A tryptophan on one helix of the target, an acylphosphatase from Actinomyces, lay at the centre of the site covered by an 81-residue helical minibinder. All structures and outcomes here were computed rather than measured, and each change in predicted binding reflects how a structure prediction model scored that variant's interface.

Target sequence: MNIFSRLRGSGSAPGSSPAASDPDAPAGAGMRTIRALVSGQVQGVGFRWYCTEEAQRLGLVGRVSNLPDGDVKVLAQGPADAVSQLVAWLHHGSRWARVDDVRLTELPPGSLTQSDFRPGN

Starting binder sequence: MKSIIEKTLEKLLEVYLKISDLKEREKEYKKIFKKYLKKAKNEKELKKVKKLKEVFLDNWKDFIQKEYFIEFLEKLYKKFD

Here is the predicted structure of the unmutated complex.
Amino acid sequence: MNIFSRLRGSGSAPGSSPAASDPDAPAGAGMRTIRALVSGQVQGVGFRWYCTEEAQRLGLVGRVSNLPDGDVKVLAQGPADAVSQLVAWLHHGSRWARVDDVRLTELPPGSLTQSDFRPGN
Amino acid sequence: MKSIIEKTLEKLLEVYLKISDLKEREKEYKKIFKKYLKKAKNEKELKKVKKLKEVFLDNWKDFIQKEYFIEFLEKLYKKFD
Repeated sequence: MNIFSRLRGSGSAPGSSPAASDPDAPAGAGMRTIRALVSGQVQGVGFRWYCTEEAQRLGLVGRVSNLPDGDVKVLAQGPADAVSQLVAWLHHGSRWARVDDVRLTELPPGSLTQSDFRPGN
Repeated sequence: MKSIIEKTLEKLLEVYLKISDLKEREKEYKKIFKKYLKKAKNEKELKKVKKLKEVFLDNWKDFIQKEYFIEFLEKLYKKFD
């Protein structure tokens, strides 16, 4: 089975568009650190990978993990505007996901120790 | 002509289609990457296969249906080829 033949000849890297620039980001927009609990049909559909790709594009640090109850937990830290963009993304999720709710908790700024954004366990 | 990335992804798909046991899938995926890391012809190809290995092994369990897995492989092809 050769499922990639229609993709041959594309010379550009997929999905590498720059993050949306916001030249009007609020002055003094500080760092935000959040925990988001995402419910719905969000596990087994690649949510962690797509979330990781979005968070990395936005320059955020943190982790995205599947929880035993079927929710996805997102820890994210970075510039307030970038965190807000990730939160907006979480309400829609990846193509195959159905996001029913995003429960957001603000954490003390700087409370995450991660230096990158990766899928967790 | 098939690149090293395309060849690797085709073998990963063959494993998904032939093997349903998750532990056996993981073993076969790791064997595929070991093979293609050895087949890389230069440093550029080697870096690509190493990055593909990292992303695939971190995420493959999250794609539980065939159409999700195929889309994941297509995204990896675009990302790394």

That tryptophan, Trp49, was surrounded by the binder's Val55, Asn59, Phe63, Phe72 and Lys75. Beside it, the target loop from Gly44 to Gly46 formed backbone hydrogen bonds with the binder's Asp62 and Ile64. The early part of binder helix 4 met the target's Arg95 and Trp96, while its later turns joined helix 1 against Phe4, near the target's N-terminus.

Each variant was made from, and compared with, the parent sequence, meaning the best design up to that point.

## Variant 1: Asn59→Leu

The swap Asn59→Leu, in binder helix 3, was superior to the starting design by the score. Asparagine had touched only the target's Trp49, whereas leucine also reached Arg48 and Pro119. Leucine is similar in size but has no polar amide, so it probably suited a surface made of an indole ring, a proline ring and the hydrocarbon stem of an arginine.

Nearby, binder Asp58 traded its salt bridge with target Arg118 for a backbone hydrogen bond to Arg48. Binder Leu76 settled against Trp49, and binder Lys79 lost its salt bridge with target Glu53. Leu59 was carried forward into the parent sequence.

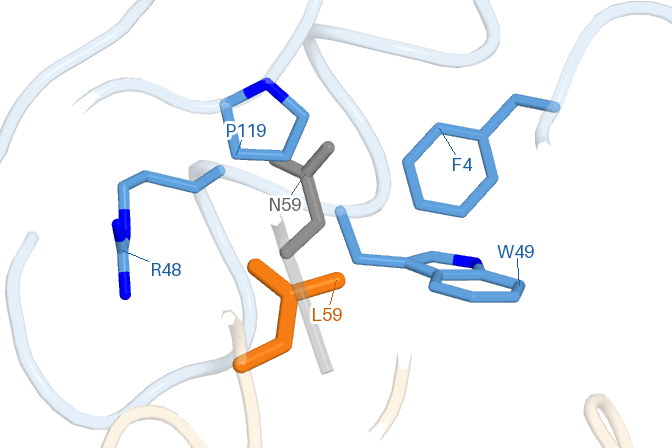
Asn59→Leu is shown with the old side chain in gray, the new one in orange, and target residues Phe4, Arg48, Trp49 and Pro119 in blue. Here and below, any dashes link polar atoms that lie close in one sampled model; the text counts only contacts that most of the models share.

## Variant 2: Phe63→Thr

Phe63→Thr proved far inferior by the score. In the parent sequence, this phenylalanine projected from the loop between binder helices 3 and 4 and lay against the target's Gly46 and Trp49. With threonine, the model could not place the binder reliably, so there were no new contacts to examine. Glycine leaves its backbone exposed for a flat ring to cover, and a short, polar threonine was presumably a poor substitute. Phe63 stayed.

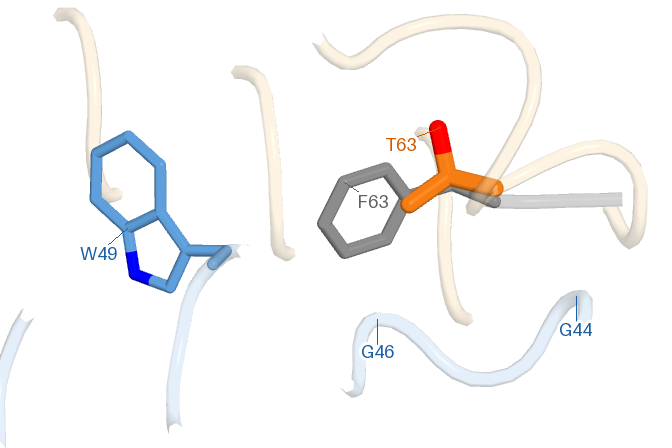
Phe63→Thr is overlaid on the parent's pose, beside target Gly44, Gly46 and Trp49.

## Variant 3: Tyr68→Ile

With Tyr68→Ile, the design was about level with the parent sequence by the score. Isoleucine, early in binder helix 4, rested on the target's Val45 and Trp96 just as tyrosine had, and the salt bridge from binder Lys79 to target Glu53 returned. This patch apparently accepted nonpolar bulk without requiring a ring or a hydroxyl. The swap was not kept.

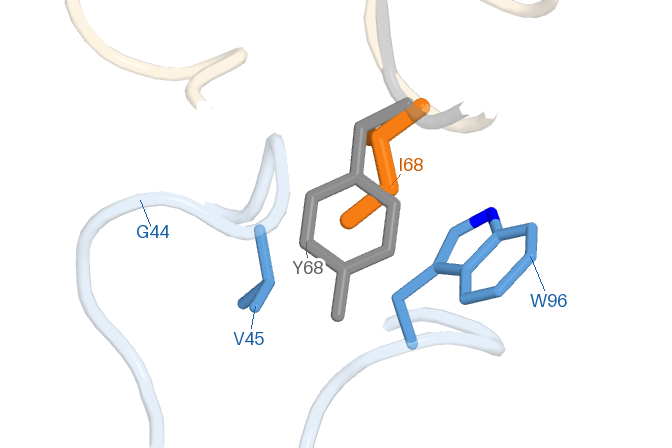
Tyr68→Ile appears with target Gly44, Val45 and Trp96, with the old binder superimposed on the new pose.

## Variant 4: Lys79→Ala

By the score, Lys79→Ala was greatly inferior. The lysine, near the end of binder helix 4, had leaned on the target's Trp49, and the alanine variant yielded no dependable model of the complex. Lysine's long hydrocarbon stem can lie along a ring while its charged tip stays in water or meets an acid. Losing that reach may have been the cost, since the salt bridge to target Glu53 was already absent from the parent. Lys79 was retained.

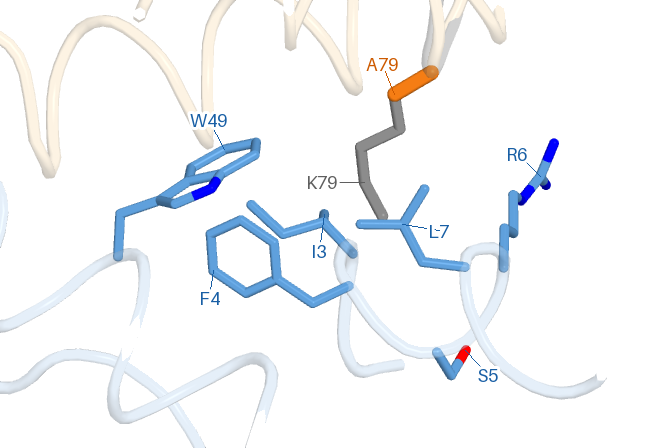
Lys79→Ala is placed on the parent's pose, with target Ile3 through Leu7 and Trp49.

## Variant 5: Lys75→Val

Lys75→Val scored as far inferior and was dropped. Lys75, on binder helix 4, had stretched across the target's Trp49 and Tyr50, but with valine the binder's position became uncertain. Valine is short, uncharged and branched close to the backbone, so it may have failed to span those rings, and it is also less favorable in a helix.

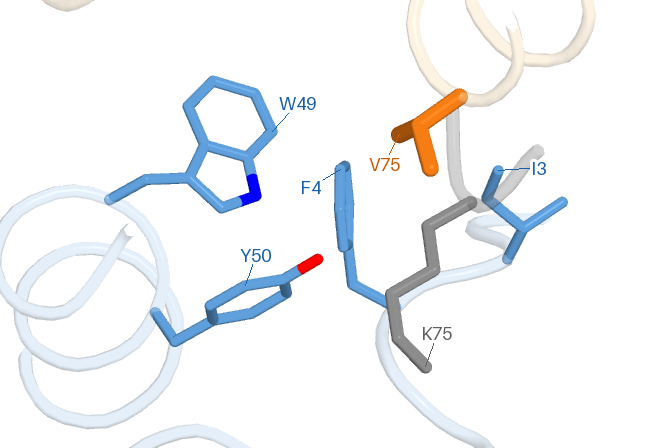
Lys75→Val is shown near target Ile3, Phe4, Trp49 and Tyr50.

## Variant 6: Phe63→Met

The Phe63→Met variant was much inferior to the parent sequence by the score. Methionine still touched the target's Gly46 and Trp49, and binder Ile70 picked up a contact with target Ile3. However, the neighbouring binder residue, Ile64, lost both its backbone hydrogen bond and its packing with target Gly44.

Together with the threonine result, this suggested that hydrophobicity alone was not enough at position 63. The rigid ring may have held the binder loop where its backbone could pair with the target's. The parent sequence kept Phe63.

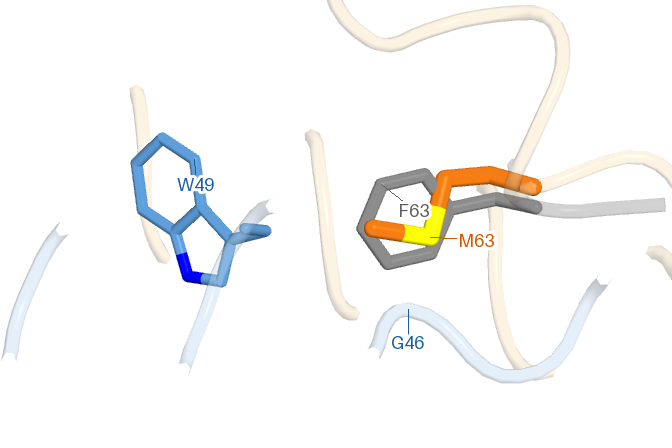
Phe63→Met is drawn with target Gly46 and Trp49, with the old binder fitted onto the new pose.

## Variant 7: Tyr68→Trp

Tyr68→Trp left the score essentially unchanged. The larger ring kept tyrosine's contacts with target Val45 and Trp96 and extended to Gly44. Binder Phe63 also reached Trp96, and binder Lys79 paired again with target Glu53. Added contacts therefore did not guarantee better predicted binding, and position 68 again seemed tolerant of different shapes. Tyrosine remained in the parent sequence.

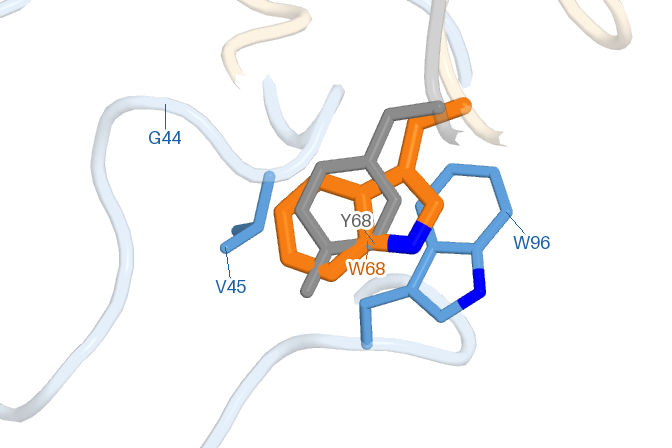
Tyr68→Trp is shown against target Gly44, Val45 and Trp96.

## Variant 8: Leu59→Val/Asp62→His

Together, Leu59→Val/Asp62→His made the design far inferior by the score. Leu59 had covered the target's Arg48, Trp49 and Pro119. Asp62, at the end of binder helix 3, had made backbone hydrogen bonds with target Val45 and Gly46, a salt bridge with Arg48 and a hydrogen bond to Asn66.

No trustworthy arrangement emerged for the variant. Valine has less reach than leucine, and histidine lacks the negative charge that complemented Arg48, so either swap or both could have been responsible. Neither was kept.

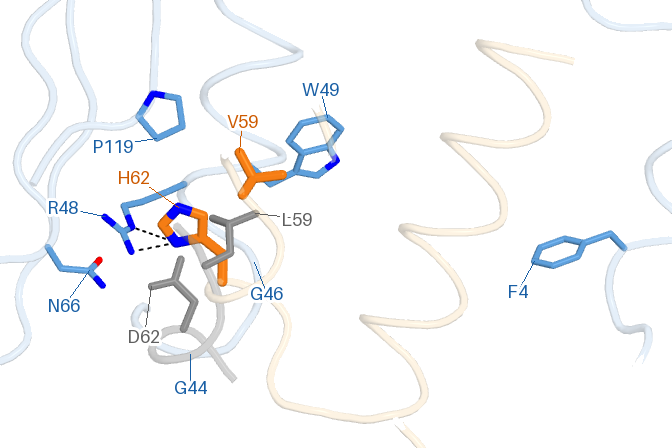
Leu59→Val/Asp62→His is shown among target residues including Gly46, Arg48, Trp49, Asn66 and Pro119.

## Variant 9: Tyr68→Phe/Glu71→Asp

The pair Tyr68→Phe/Glu71→Asp was inferior by a wide margin in the score. Phenylalanine preserved the contacts with target Val45 and Trp96. Glu71, in binder helix 4, had formed a salt bridge with target Arg95 and rested on Trp96, whereas aspartate did neither and hydrogen-bonded to target Tyr50. Binder Ile64 also came away from target Gly44, although binder Lys79 regained its bridge to Glu53.

Aspartate is one methylene shorter than glutamate and may have been unable to reach Arg95. Given the tolerance seen at position 68, it was the likelier cause, but the swaps were not tested separately. Both were discarded.

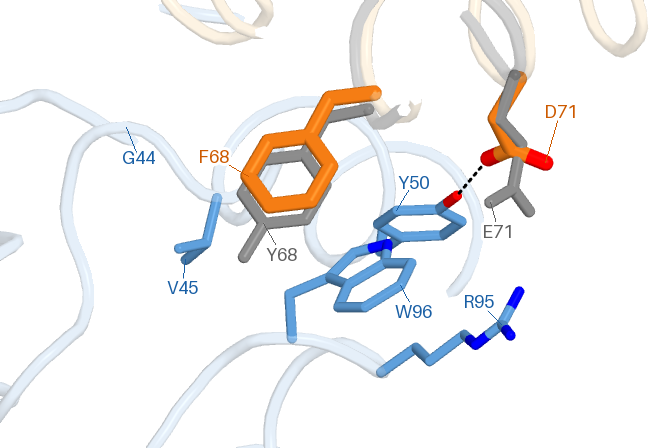
Tyr68→Phe/Glu71→Asp appears with target Gly44, Val45, Tyr50, Arg95 and Trp96.

## Variant 10: Asp62→Tyr

On its own, Asp62→Tyr was far inferior by the score. Where aspartate had linked the binder to the target's Val45, Gly46, Arg48 and Asn66, tyrosine left the model without a convincing placement. A compact carboxylate is well matched to an arginine and an asparagine amide, while a bulky neutral ring probably crowded this polar spot. That reading also fit the earlier histidine variant. Asp62 stayed.

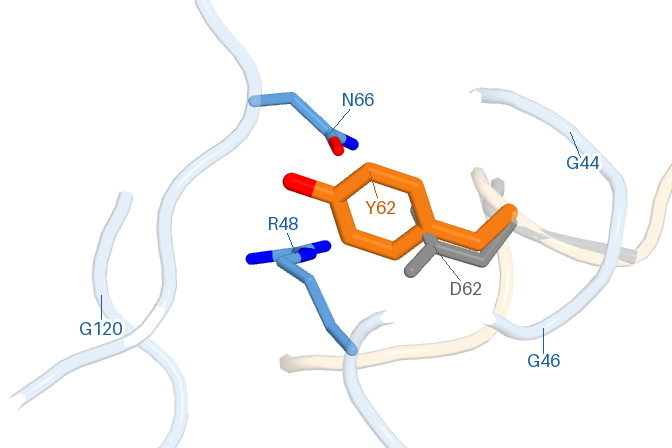
Asp62→Tyr is overlaid on the parent's pose, near target Gly44, Gly46, Arg48, Asn66 and Gly120.

## Variant 11: Asp58→Trp/Lys79→Tyr

The score rated Asp58→Trp/Lys79→Tyr greatly inferior. Tryptophan, in binder helix 3, kept the backbone hydrogen bond to target Arg48 and added packing against Arg118 and Pro119. Tyrosine at position 79 lay against the target's Met1, Asn2 and Ile3 instead of Trp49.

The whole binder shifted. Its Asp62 gained packing against Arg48, but its Val55 left Trp49 and its Ile64 lost hold of target Gly44. New contacts at the edges seemed to come at the expense of central ones, though neither swap could be blamed alone. The parent sequence was unchanged.

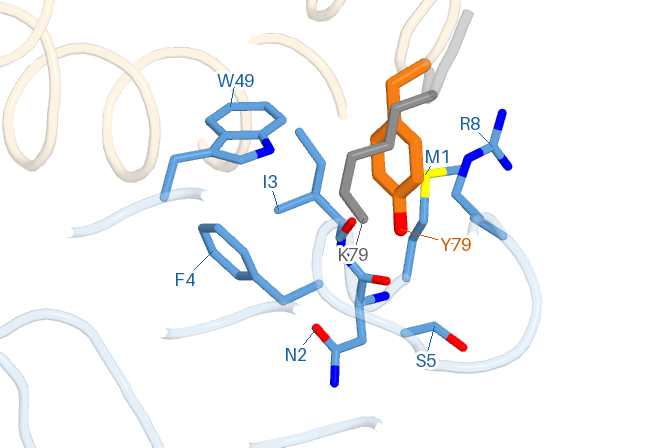
The Lys79→Tyr swap is shown with target Met1 through Ser5, Arg8 and Trp49.

## Variant 12: Leu59→Gln/Lys79→Phe

Leu59→Gln/Lys79→Phe came out far inferior by the score. Both original residues had touched the target's Trp49, with Leu59 also meeting Arg48 and Pro119, and the variant's complex was too uncertain to interpret. Glutamine put a polar amide back at position 59, and phenylalanine removed the charge and flexibility at position 79. Either could plausibly have hurt, and neither was carried forward.

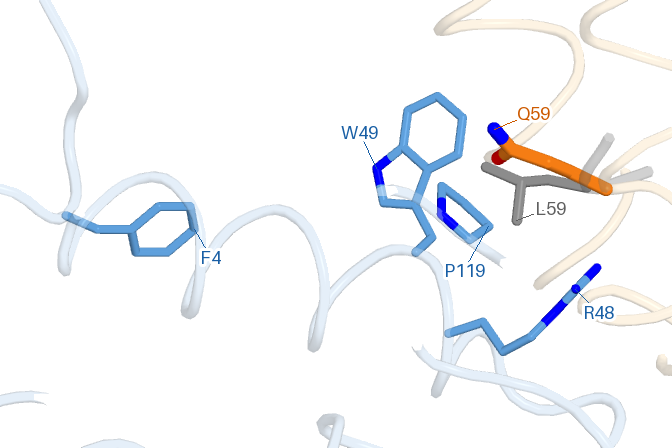
The Leu59→Gln swap is shown beside target Phe4, Arg48, Trp49 and Pro119.

## Variant 13: Glu71→Leu

Glu71→Leu gave a design much inferior by the score. Leucine still lay against the target's Trp96 but could not form glutamate's salt bridge with Arg95. Binder Ile64 lost its hydrogen bond and packing with target Gly44, while binder Asp58 gained a contact with target Pro119.

Leucine offered bulk without charge, and the earlier aspartate offered charge with less reach, which suggested that this position needed both length and charge. Glu71 was retained.

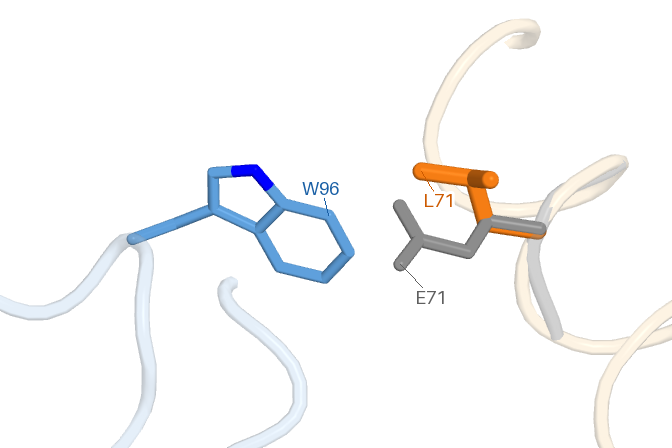
Glu71→Leu is drawn with target Trp96, with the old binder superimposed on the new pose.

## Variant 14: Lys75→Phe

With Lys75→Phe, the design was far inferior by the score. Lysine had lain across the target's Trp49 and Tyr50, yet offering those rings an aromatic partner produced no reliable complex. Since both a small and a large hydrophobic residue fared badly, size alone was an unlikely explanation. Lysine's flexibility or its positive charge, which can interact favorably with aromatic faces, may have mattered. Lys75 stayed.

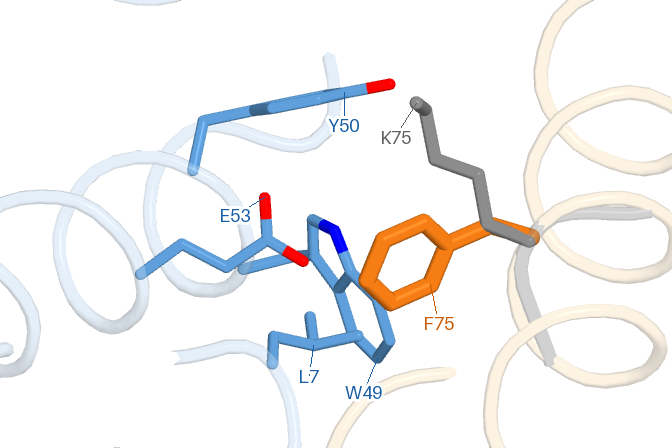
Lys75→Phe is placed on the parent's pose, with target Leu7, Trp49, Tyr50 and Glu53.

## Variant 15: Tyr77→Phe

By the score, Tyr77→Phe was superior to the parent sequence. This tyrosine in binder helix 4 had touched target Phe4 in the starting design but made no consistent target contact in the parent. Phenylalanine nestled against the target's Phe4, Leu7 and Arg8, and binder Lys79 recovered its salt bridge with target Glu53.

The swap removed only a hydroxyl, a group that is costly to bury without a hydrogen-bond partner. Its removal probably let the ring sit more comfortably against this largely nonpolar patch. Phe77 joined Leu59 in the parent sequence.

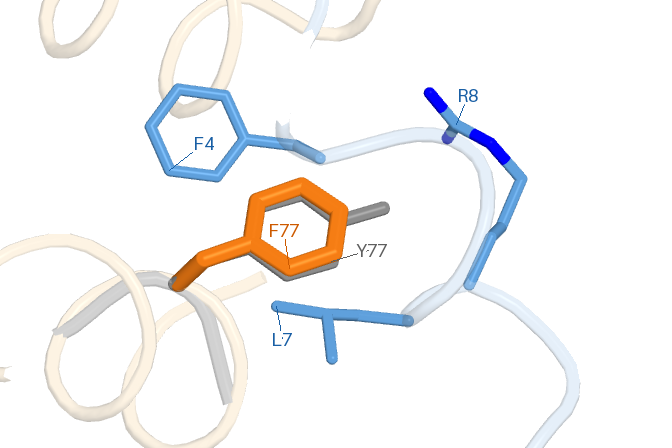
Tyr77→Phe appears with target Phe4, Leu7 and Arg8, with the old binder fitted onto the new pose.

## Variant 16: Leu59→Phe/Tyr68→Met

The combination Leu59→Phe/Tyr68→Met was superior by the score. Phenylalanine kept leucine's contacts with target Arg48, Trp49 and Pro119 and extended to Thr52. Methionine took over tyrosine's place against target Val45 and Trp96. Fuller coverage of the surface beside Trp49 was a plausible source of the gain, but neither swap was tried alone, so the credit belonged to the pair. Both were kept.

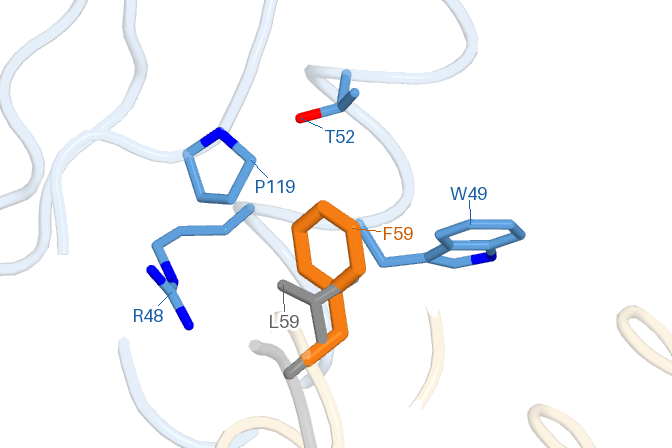
The Leu59→Phe swap is shown against target Arg48, Trp49, Thr52 and Pro119.

## The resulting design

Variant 16 was the best design overall. It differed from the start by Asn59→Phe/Tyr68→Met/Tyr77→Phe, was far superior to it by the score, and had a confidently predicted interface.

Final binder sequence: MKSIIEKTLEKLLEVYLKISDLKEREKEYKKIFKKYLKKAKNEKELKKVKKLKEVFLDFWKDFIQKEMFIEFLEKLFKKFD

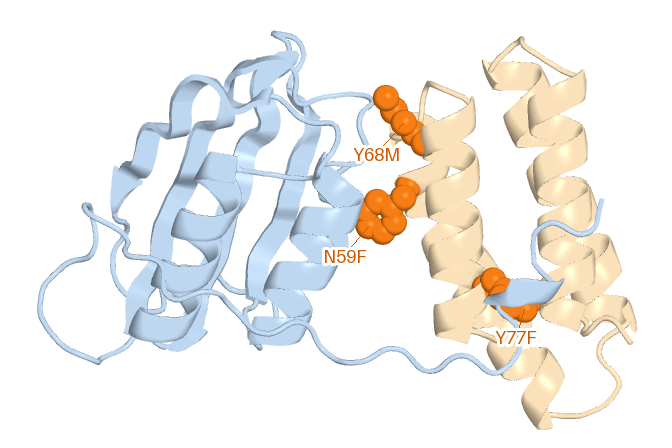
The whole final complex is shown with the target in pale blue, the binder in pale orange, and the side chains changed by Asn59→Phe/Tyr68→Met/Tyr77→Phe as orange spheres.

The predictions favored a binder that enclosed the target's Trp49 while pairing its backbone with the adjacent Gly44 to Gly46 loop. On the binder, that meant a sizeable hydrophobic residue such as leucine or phenylalanine at position 59, phenylalanine at 63, and long, flexible lysines at 75 and 79. Acidic residues supplied the polar anchors, with compact Asp62 facing target Arg48 and Asn66, and the longer Glu71 reaching target Arg95. At binder position 77, phenylalanine was preferred to tyrosine against target Phe4 and Leu7. Position 68 was more permissive, accepting aromatic or aliphatic bulk against target Val45 and Trp96.

The predictions disfavored replacing the ring at binder position 63 with a small or flexible side chain, and trading the charged residues at 62, 71, 75 or 79 for nonpolar or aromatic ones, even beside the target's own rings. They also argued against gaining peripheral contacts at the expense of the backbone hydrogen bond between binder Ile64 and target Gly44, because every variant seen to lose that bond was far inferior by the score.